Nanobody recognition of a Microbacterium polyketide cyclase family protein

A glycine in a loop of the target, having no side chain, offered its backbone directly to the starting nanobody. The target was a Microbacterium protein of the polyketide cyclase / dehydrase and lipid transport family. Every structure and binding outcome described here came from computation rather than experiment.

Target sequence: MLGSSVEVHVDRESVAAGDDVVSHAAVVRVRRGARLSAVIEQVSPDVRVAGWSWVVKVDGVTAAVWSVDHGVQLLIADRRVTQKSVTILFRYFLQIDPVWLFARLEQGARPNREALRAEYQAR

Starting nanobody: QVQLVESGGGLVQAGGSLRLSCAASGFLTSNSATYWYRQAPGKEREWVAAISNSGIYTRYADSVKGRFTISRDNAKNTVYLQMNSLKPEDTAVYYCNVEDYPGADEADDYWGQGTQVTVSA

Predicted complex (target, then binder):
């Protein structure tokens, strides 16, 4: 049934109180076989603010850091996406530097926003 | 809701192998992933590996890449952690947990007993 496309069930966290009152969920169709990095970029948040960082979950796995300035920084293999559907969540990580955040996640830090913000501030 | 039970820990010599099991009861959503974590005495709990419910996406901490393999058997609703080339630094209580959408953060409010892995020099 599914031919040339994959359904991406994408969502993002709210960035402010006013942003909390609307759903950010969408279903986006992408080319079957596109690289994971390209899929993440294609569905990246509509709020594009330099300095903000986002932790990206793919089917529940913390898979990348995304930012306007650095694009997709993958924590997992950049495989081709061929499944019928995939779920991608962009978690808002405030103004934690994306390069620092990526390095900390690579080192085994739990992707807990409050804990990582505190660590970042104390560095 | 999902209930998870860890098993398979034990005492092993450095260089040895163990396979841990995480048996789930209840339902898992397509946007959830199962994580293995570990905690050594006096240290923070750290994640070790993750696998999506589909089994398609996996992630490993740098300290275990190439030595540990996460897998799942959906017929048994069980996630495995195959640990090879074990080092004394791998000594810890190992826990599994599920992260789902929309919970965003890791599940950190409820942890089971875990399974002890002890690697002797």
């Amino acid at each position: 049934m599914l031919g040339s496309s994959v359904e991406v069930h994408v969502d993002r966290e709210s960035v402010a109180a006013g942003d909390d009152v609307v759903s950010h969920a969408a279903v986006v169709r992408v080319r079957r076989g596109a690289r994971l990095s390209a899929v993440i970029e294609q569905v990246s948040p509509d709020v594009r603010v330099a300095g903000w960082s986002w932790v990206v979950k793919v089917d529940g796995v913390t898979a990348a850091v995304w930012s306007v300035d650095h694009g997709v920084q993958l924590l997992i293999a950049d495989r081709r996406v061929t499944q019928k559907s995939v779920t991608i969540l962009f978690r808002y990580f405030l103004q934690i530097d994306p390069v620092w955040l990526f390095a900390r996640l690579e080192q085994g830090a739990r992707p807990n926003r409050e804990a990582l913000r505190a660590e970042y501030q104390a560095r | 809701q999902v209930q998870l039970v860890e098993s398979g820990g034990g005492l092993v010599q450095a260089g040895g192998s163990l396979r841990l099991s995480c048996a789930a009861s209840g339902f898992l959503t397509s946007n959830s992933a199962t994580y293995w974590y570990r905690q050594a005495p006096g240290k923070e709990r750290e994640w070790v590996a993750a696998i999506s419910n589909s089994g398609i996406y996996t992630r490993y901490a740098d300290s275990v890449k190439g030595r540990f393999t996460i897998s799942r058997d959906n017929a048994k609703n069980t996630v495995y952690l195959q640990m090879n080339s074990l080092k004394p630094e791998d000594t810890a209580v190992y826990y599994c947990n599920v992260e789902d959408y929309p919970g965003a953060d890791e599940a950190d409010d409820y942890w089971g007993q875990g399974t002890q892995v002890t690697v002797s020099a």

With each chain numbered sequentially, that glycine was G60, and it shared a backbone hydrogen bond with binder N31 in CDR1. From CDR2, binder Y57 lay against a patch including target L36, V58 and I76, while E99 in CDR3 formed a salt bridge with target K57. Each variant was compared with the parent sequence, meaning the best design up to that point.

The CDR3 mutation D108S ranked higher and was carried forward. Neither side chain held a steady contact with the target, so the benefit was probably indirect. Elsewhere, binder N53 and S54 gained hydrogen bonds to target D59, and binder G103 gained one to target R91, although some contacts with target V61 and T62 disappeared.

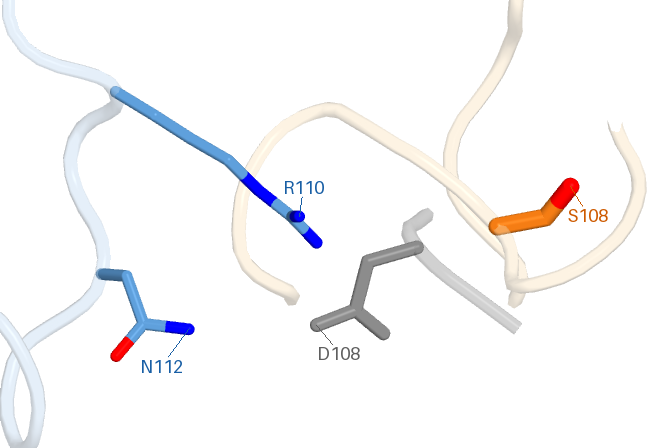
D108S near target R110 and N112, with the old side chain gray, the new one orange and target residues blue. Throughout, dashed lines are the polar contacts of just the one model drawn; a bond that most other predictions lack is treated as absent in the text.

With D105S, also in CDR3, the modelled interaction became weaker. The aspartate had formed a salt bridge with target R91 and a hydrogen bond with target N112. The shorter, uncharged serine kept neither, a likely reason for the decline, and the pose shifted.

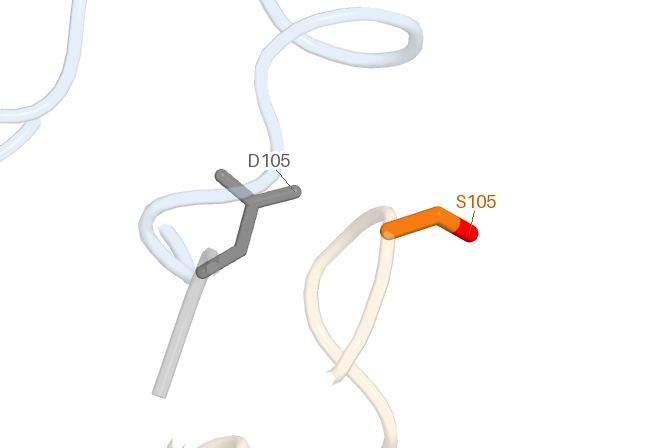
D105S, with the old binder laid onto the new pose and no target residue close enough to draw.

N53Y in CDR2 was predicted to be beneficial and joined the parent sequence. Tyrosine kept the backbone hydrogen bond with target D59 but added no contact of its own. The gain may have come from a shifted pose, which brought binder A33 and S52 against target V61 and binder S54 against target D59, while other contacts lapsed.

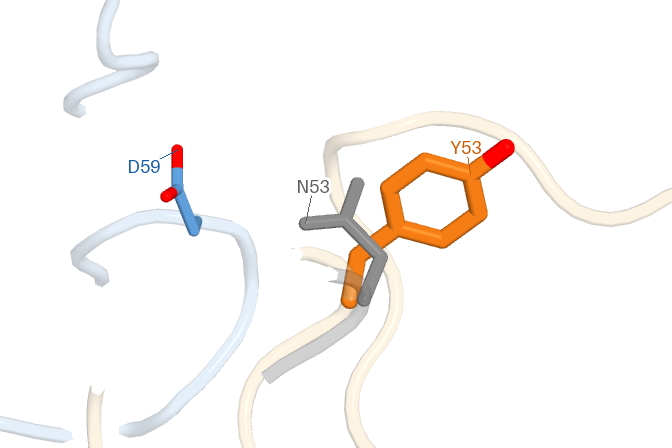
N53Y beside target D59.

In CDR1, N31D ranked lower. Asparagine had only grazed target K57, G60, T87 and L89, and aspartate brushed G60 alone. The nanobody moved, and its S52 and S54 lost their packing against the target, which may have mattered more than the local change.

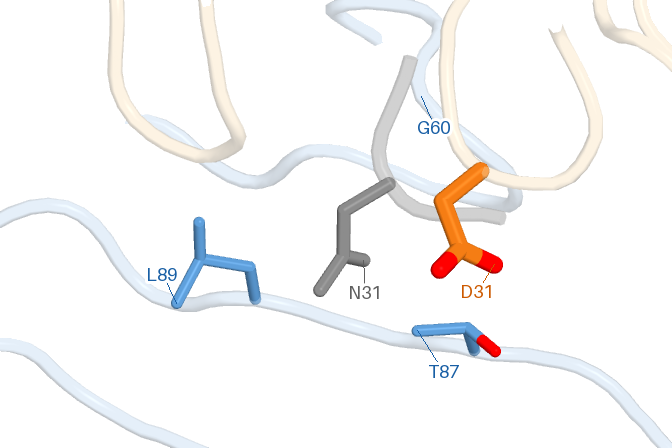
N31D with target G60, T87 and L89.

The CDR3 mutation A104G weakened the modelled interaction. Alanine had rested against target D11, whereas glycine made no lasting contact, and binder Y101 lost its hold on target R91 while gaining a hydrogen bond to target E13. Removing the methyl group may have both reduced packing and loosened the loop.

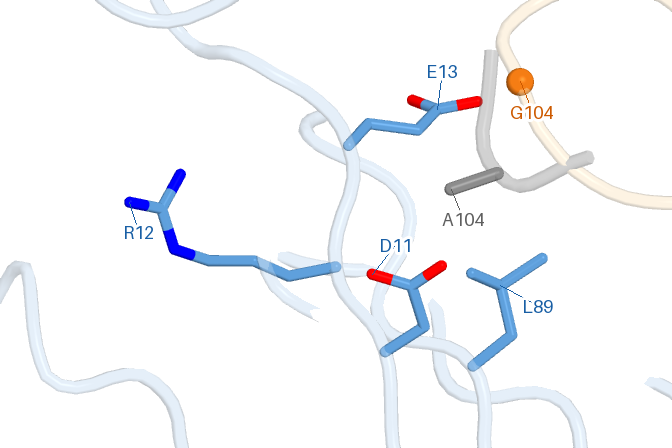
A104G with target D11, R12, E13 and L89.

S32D in CDR1 was predicted to be strongly deleterious. Serine had lightly touched target D59 and G60, but aspartate found no steady partner, and binder Y53 and S54 lost their hydrogen bonds to D59. Repulsion between the two carboxylates was a plausible cause.

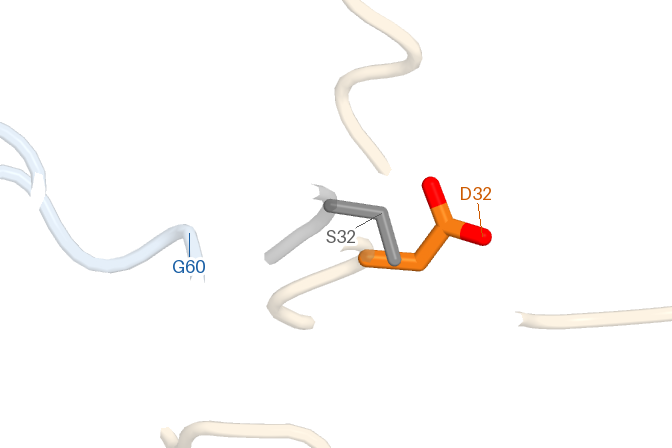
S32D near target G60.

The paired CDR1 mutations S30R and A33G ranked higher, and both were retained. Arginine, like the serine before it, only skimmed the target. At binder position 33, packing against target G60 and V61 gave way to a hydrogen bond between its backbone and that of G60. Glycine may have let the chains approach more closely, but neither mutation was tested alone, so the credit could not be assigned.

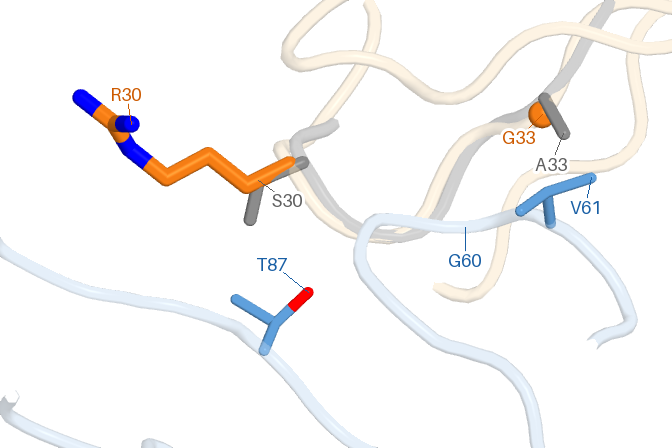
S30R and A33G with target G60, V61 and T87.

The modelled interaction grew weaker with N31L in CDR1. Leucine packed against target T87, where asparagine had made only glancing contact. Meanwhile binder Y35 exchanged its packing on target V61 for a hydrogen bond to the target G60 backbone, perhaps an unfavorable trade.

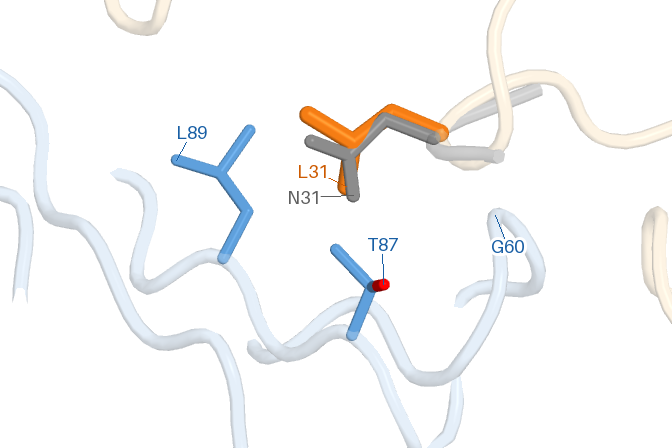
N31L with target G60, T87 and L89.

A104F in CDR3 was predicted to be neutral and was not adopted. Phenylalanine extended the contact from target D11 to R12, E13, L89, F90 and R91. Neighboring binder D105 moved clear of the like charge of target E13 but lost its hydrogen bonds to target S14, so gains and losses may have cancelled.

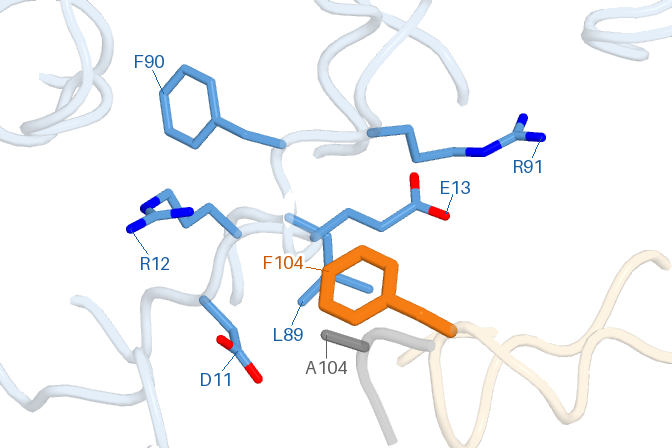
A104F with target D11, R12, E13, L89, F90 and R91.

The CDR3 variant Y101I ranked far lower. Tyrosine had lain against target K57, L89 and R91 and hydrogen bonded to R91, whereas isoleucine made no stable contact. Hydrophobicity alone apparently could not replace a long, flat ring tipped with a hydroxyl.

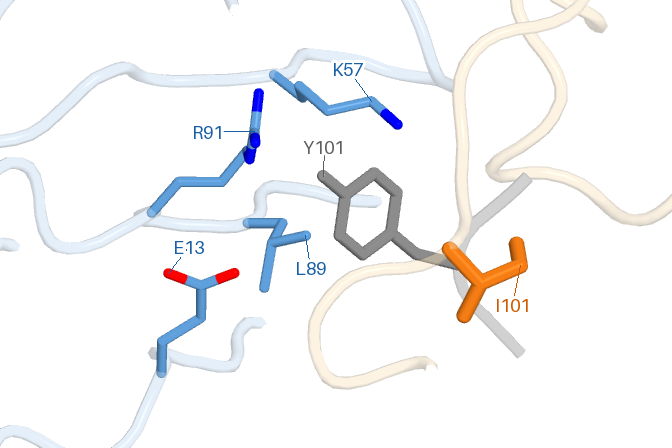
Y101I with target E13, K57, L89 and R91.

Combining G33I in CDR1 with S52R in CDR2 made the modelled interaction much weaker. In the parent sequence, G33 bonded to the backbone of target G60, and S52 sat against target D59 and V61. The variant could not be placed reliably on the target. Crowding by larger side chains was plausible, but neither mutation could be singled out.

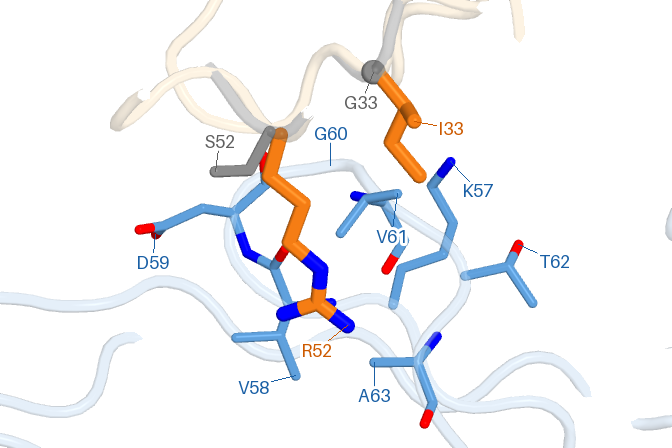
G33I and S52R laid onto the earlier design's pose, with target K57 through A63.

N31D, tried again in CDR1 of the updated parent sequence, was predicted to be strongly deleterious. Faint contacts were replaced by a backbone hydrogen bond to target K57, but binder Y101 lost its hydrogen bond to target R91, and binder A104 left target D11. Since both aspartate and leucine fared poorly here, asparagine may have helped to position the surrounding loops.

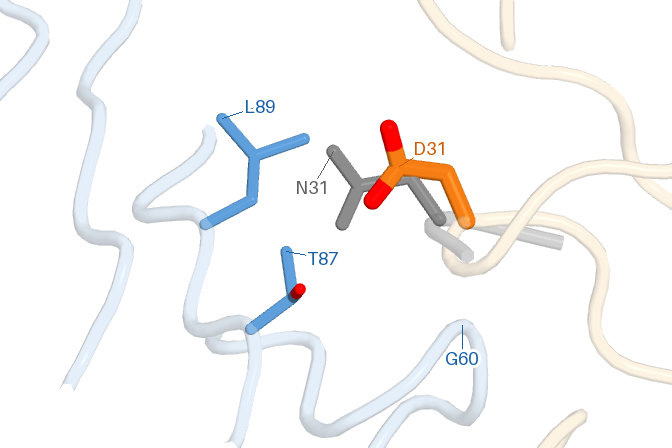
N31D in the updated parent sequence, with target G60, T87 and L89.

I56D in CDR2 ranked lower. Isoleucine had packed against target R79 and Q83. Aspartate made a backbone hydrogen bond to R79 but no salt bridge, and binder Y57 lost contact with that arginine. The aliphatic portions of these polar target residues seemed to suit a nonpolar partner.

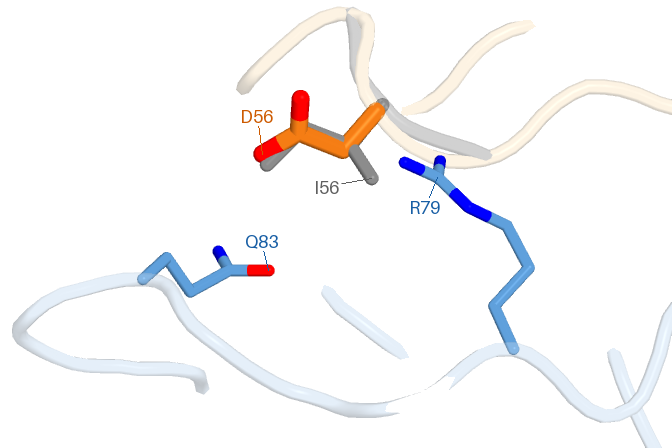
I56D beside target R79 and Q83.

Together, G33K and Y35S in CDR1 ranked far lower. Binder G33 and Y35 had hydrogen bonded to the target backbone at G60 and T62 respectively, with the tyrosine also resting on target V61. No dependable pose emerged, leaving it unclear whether the added lysine, the missing ring or both were responsible.

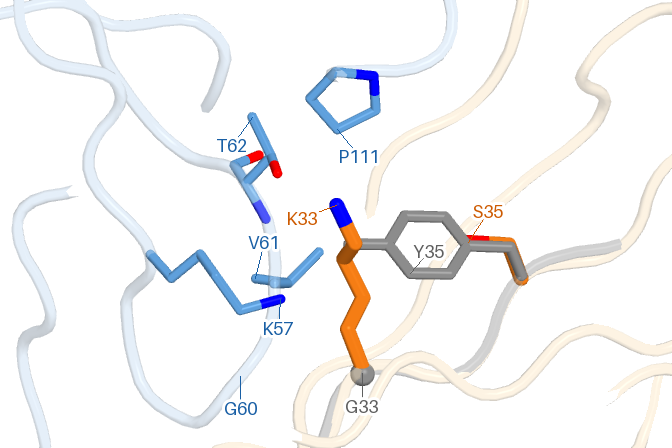
G33K and Y35S laid onto the earlier design's pose, with target K57, G60, V61, T62 and P111.

S32P in CDR1 greatly weakened the modelled interaction. Proline, like serine, hardly met the target, but binder G33 lost its backbone bond with target G60, and binder Y35 and S52 came away from target V61. Alongside S32D, this suggested that serine supported neighboring contacts that either charge or backbone restriction could disturb.

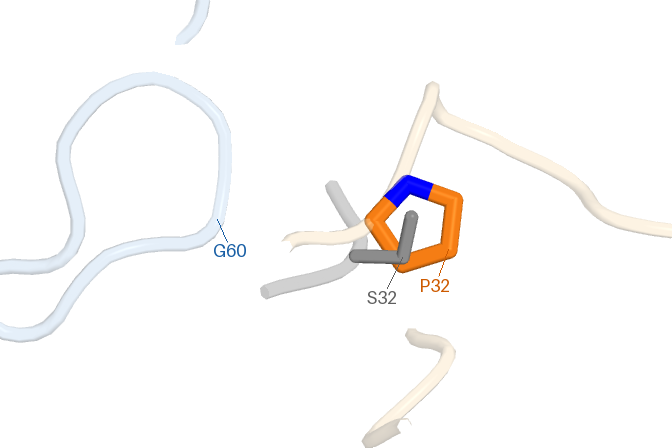
S32P near target G60.

The best design overall carried S30R, A33G, N53Y and D108S. It ranked far higher than the starting nanobody, and its interface was predicted with confidence.

Final sequence: QVQLVESGGGLVQAGGSLRLSCAASGFLTRNSGTYWYRQAPGKEREWVAAISYSGIYTRYADSVKGRFTISRDNAKNTVYLQMNSLKPEDTAVYYCNVEDYPGADEASDYWGQGTQVTVSA

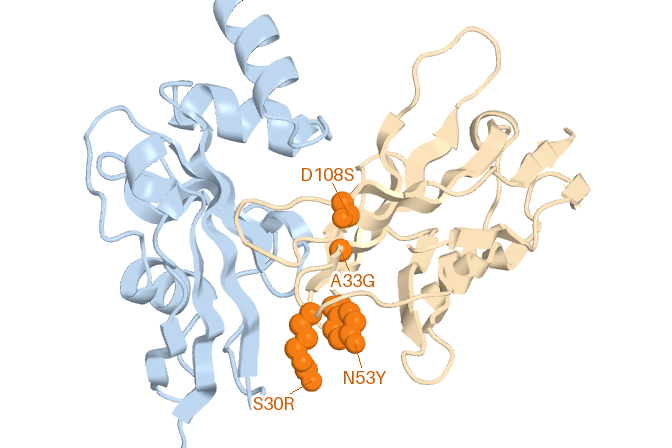
The final complex, with the target pale blue, the binder pale orange and side chains that differ from the start as orange spheres.

The predictions favored a binder fitted closely to the target segment from D59 to T62. Binder G33 and Y53 paired backbone to backbone with it, small serines at 52 and 54 met target D59, and binder Y35 covered target V61. Beside this segment, the predictions favored a nonpolar side chain at binder position 56, tyrosine at 101, at least a methyl group at 104, aspartate at 105 and serine over aspartate at 108. Binder Y37, W47, Y57 and R59 added packing, and binder E99 and D109 formed salt bridges with basic target residues, although none of these was varied.

The predictions also favored keeping binder N31 and S32, despite their faint contacts. They disfavored aspartate at binder positions 31, 32 and 56, leucine at 31, proline at 32, isoleucine at 101, and paired mutations that placed a bulky residue at 33, opposite the target's loop glycine.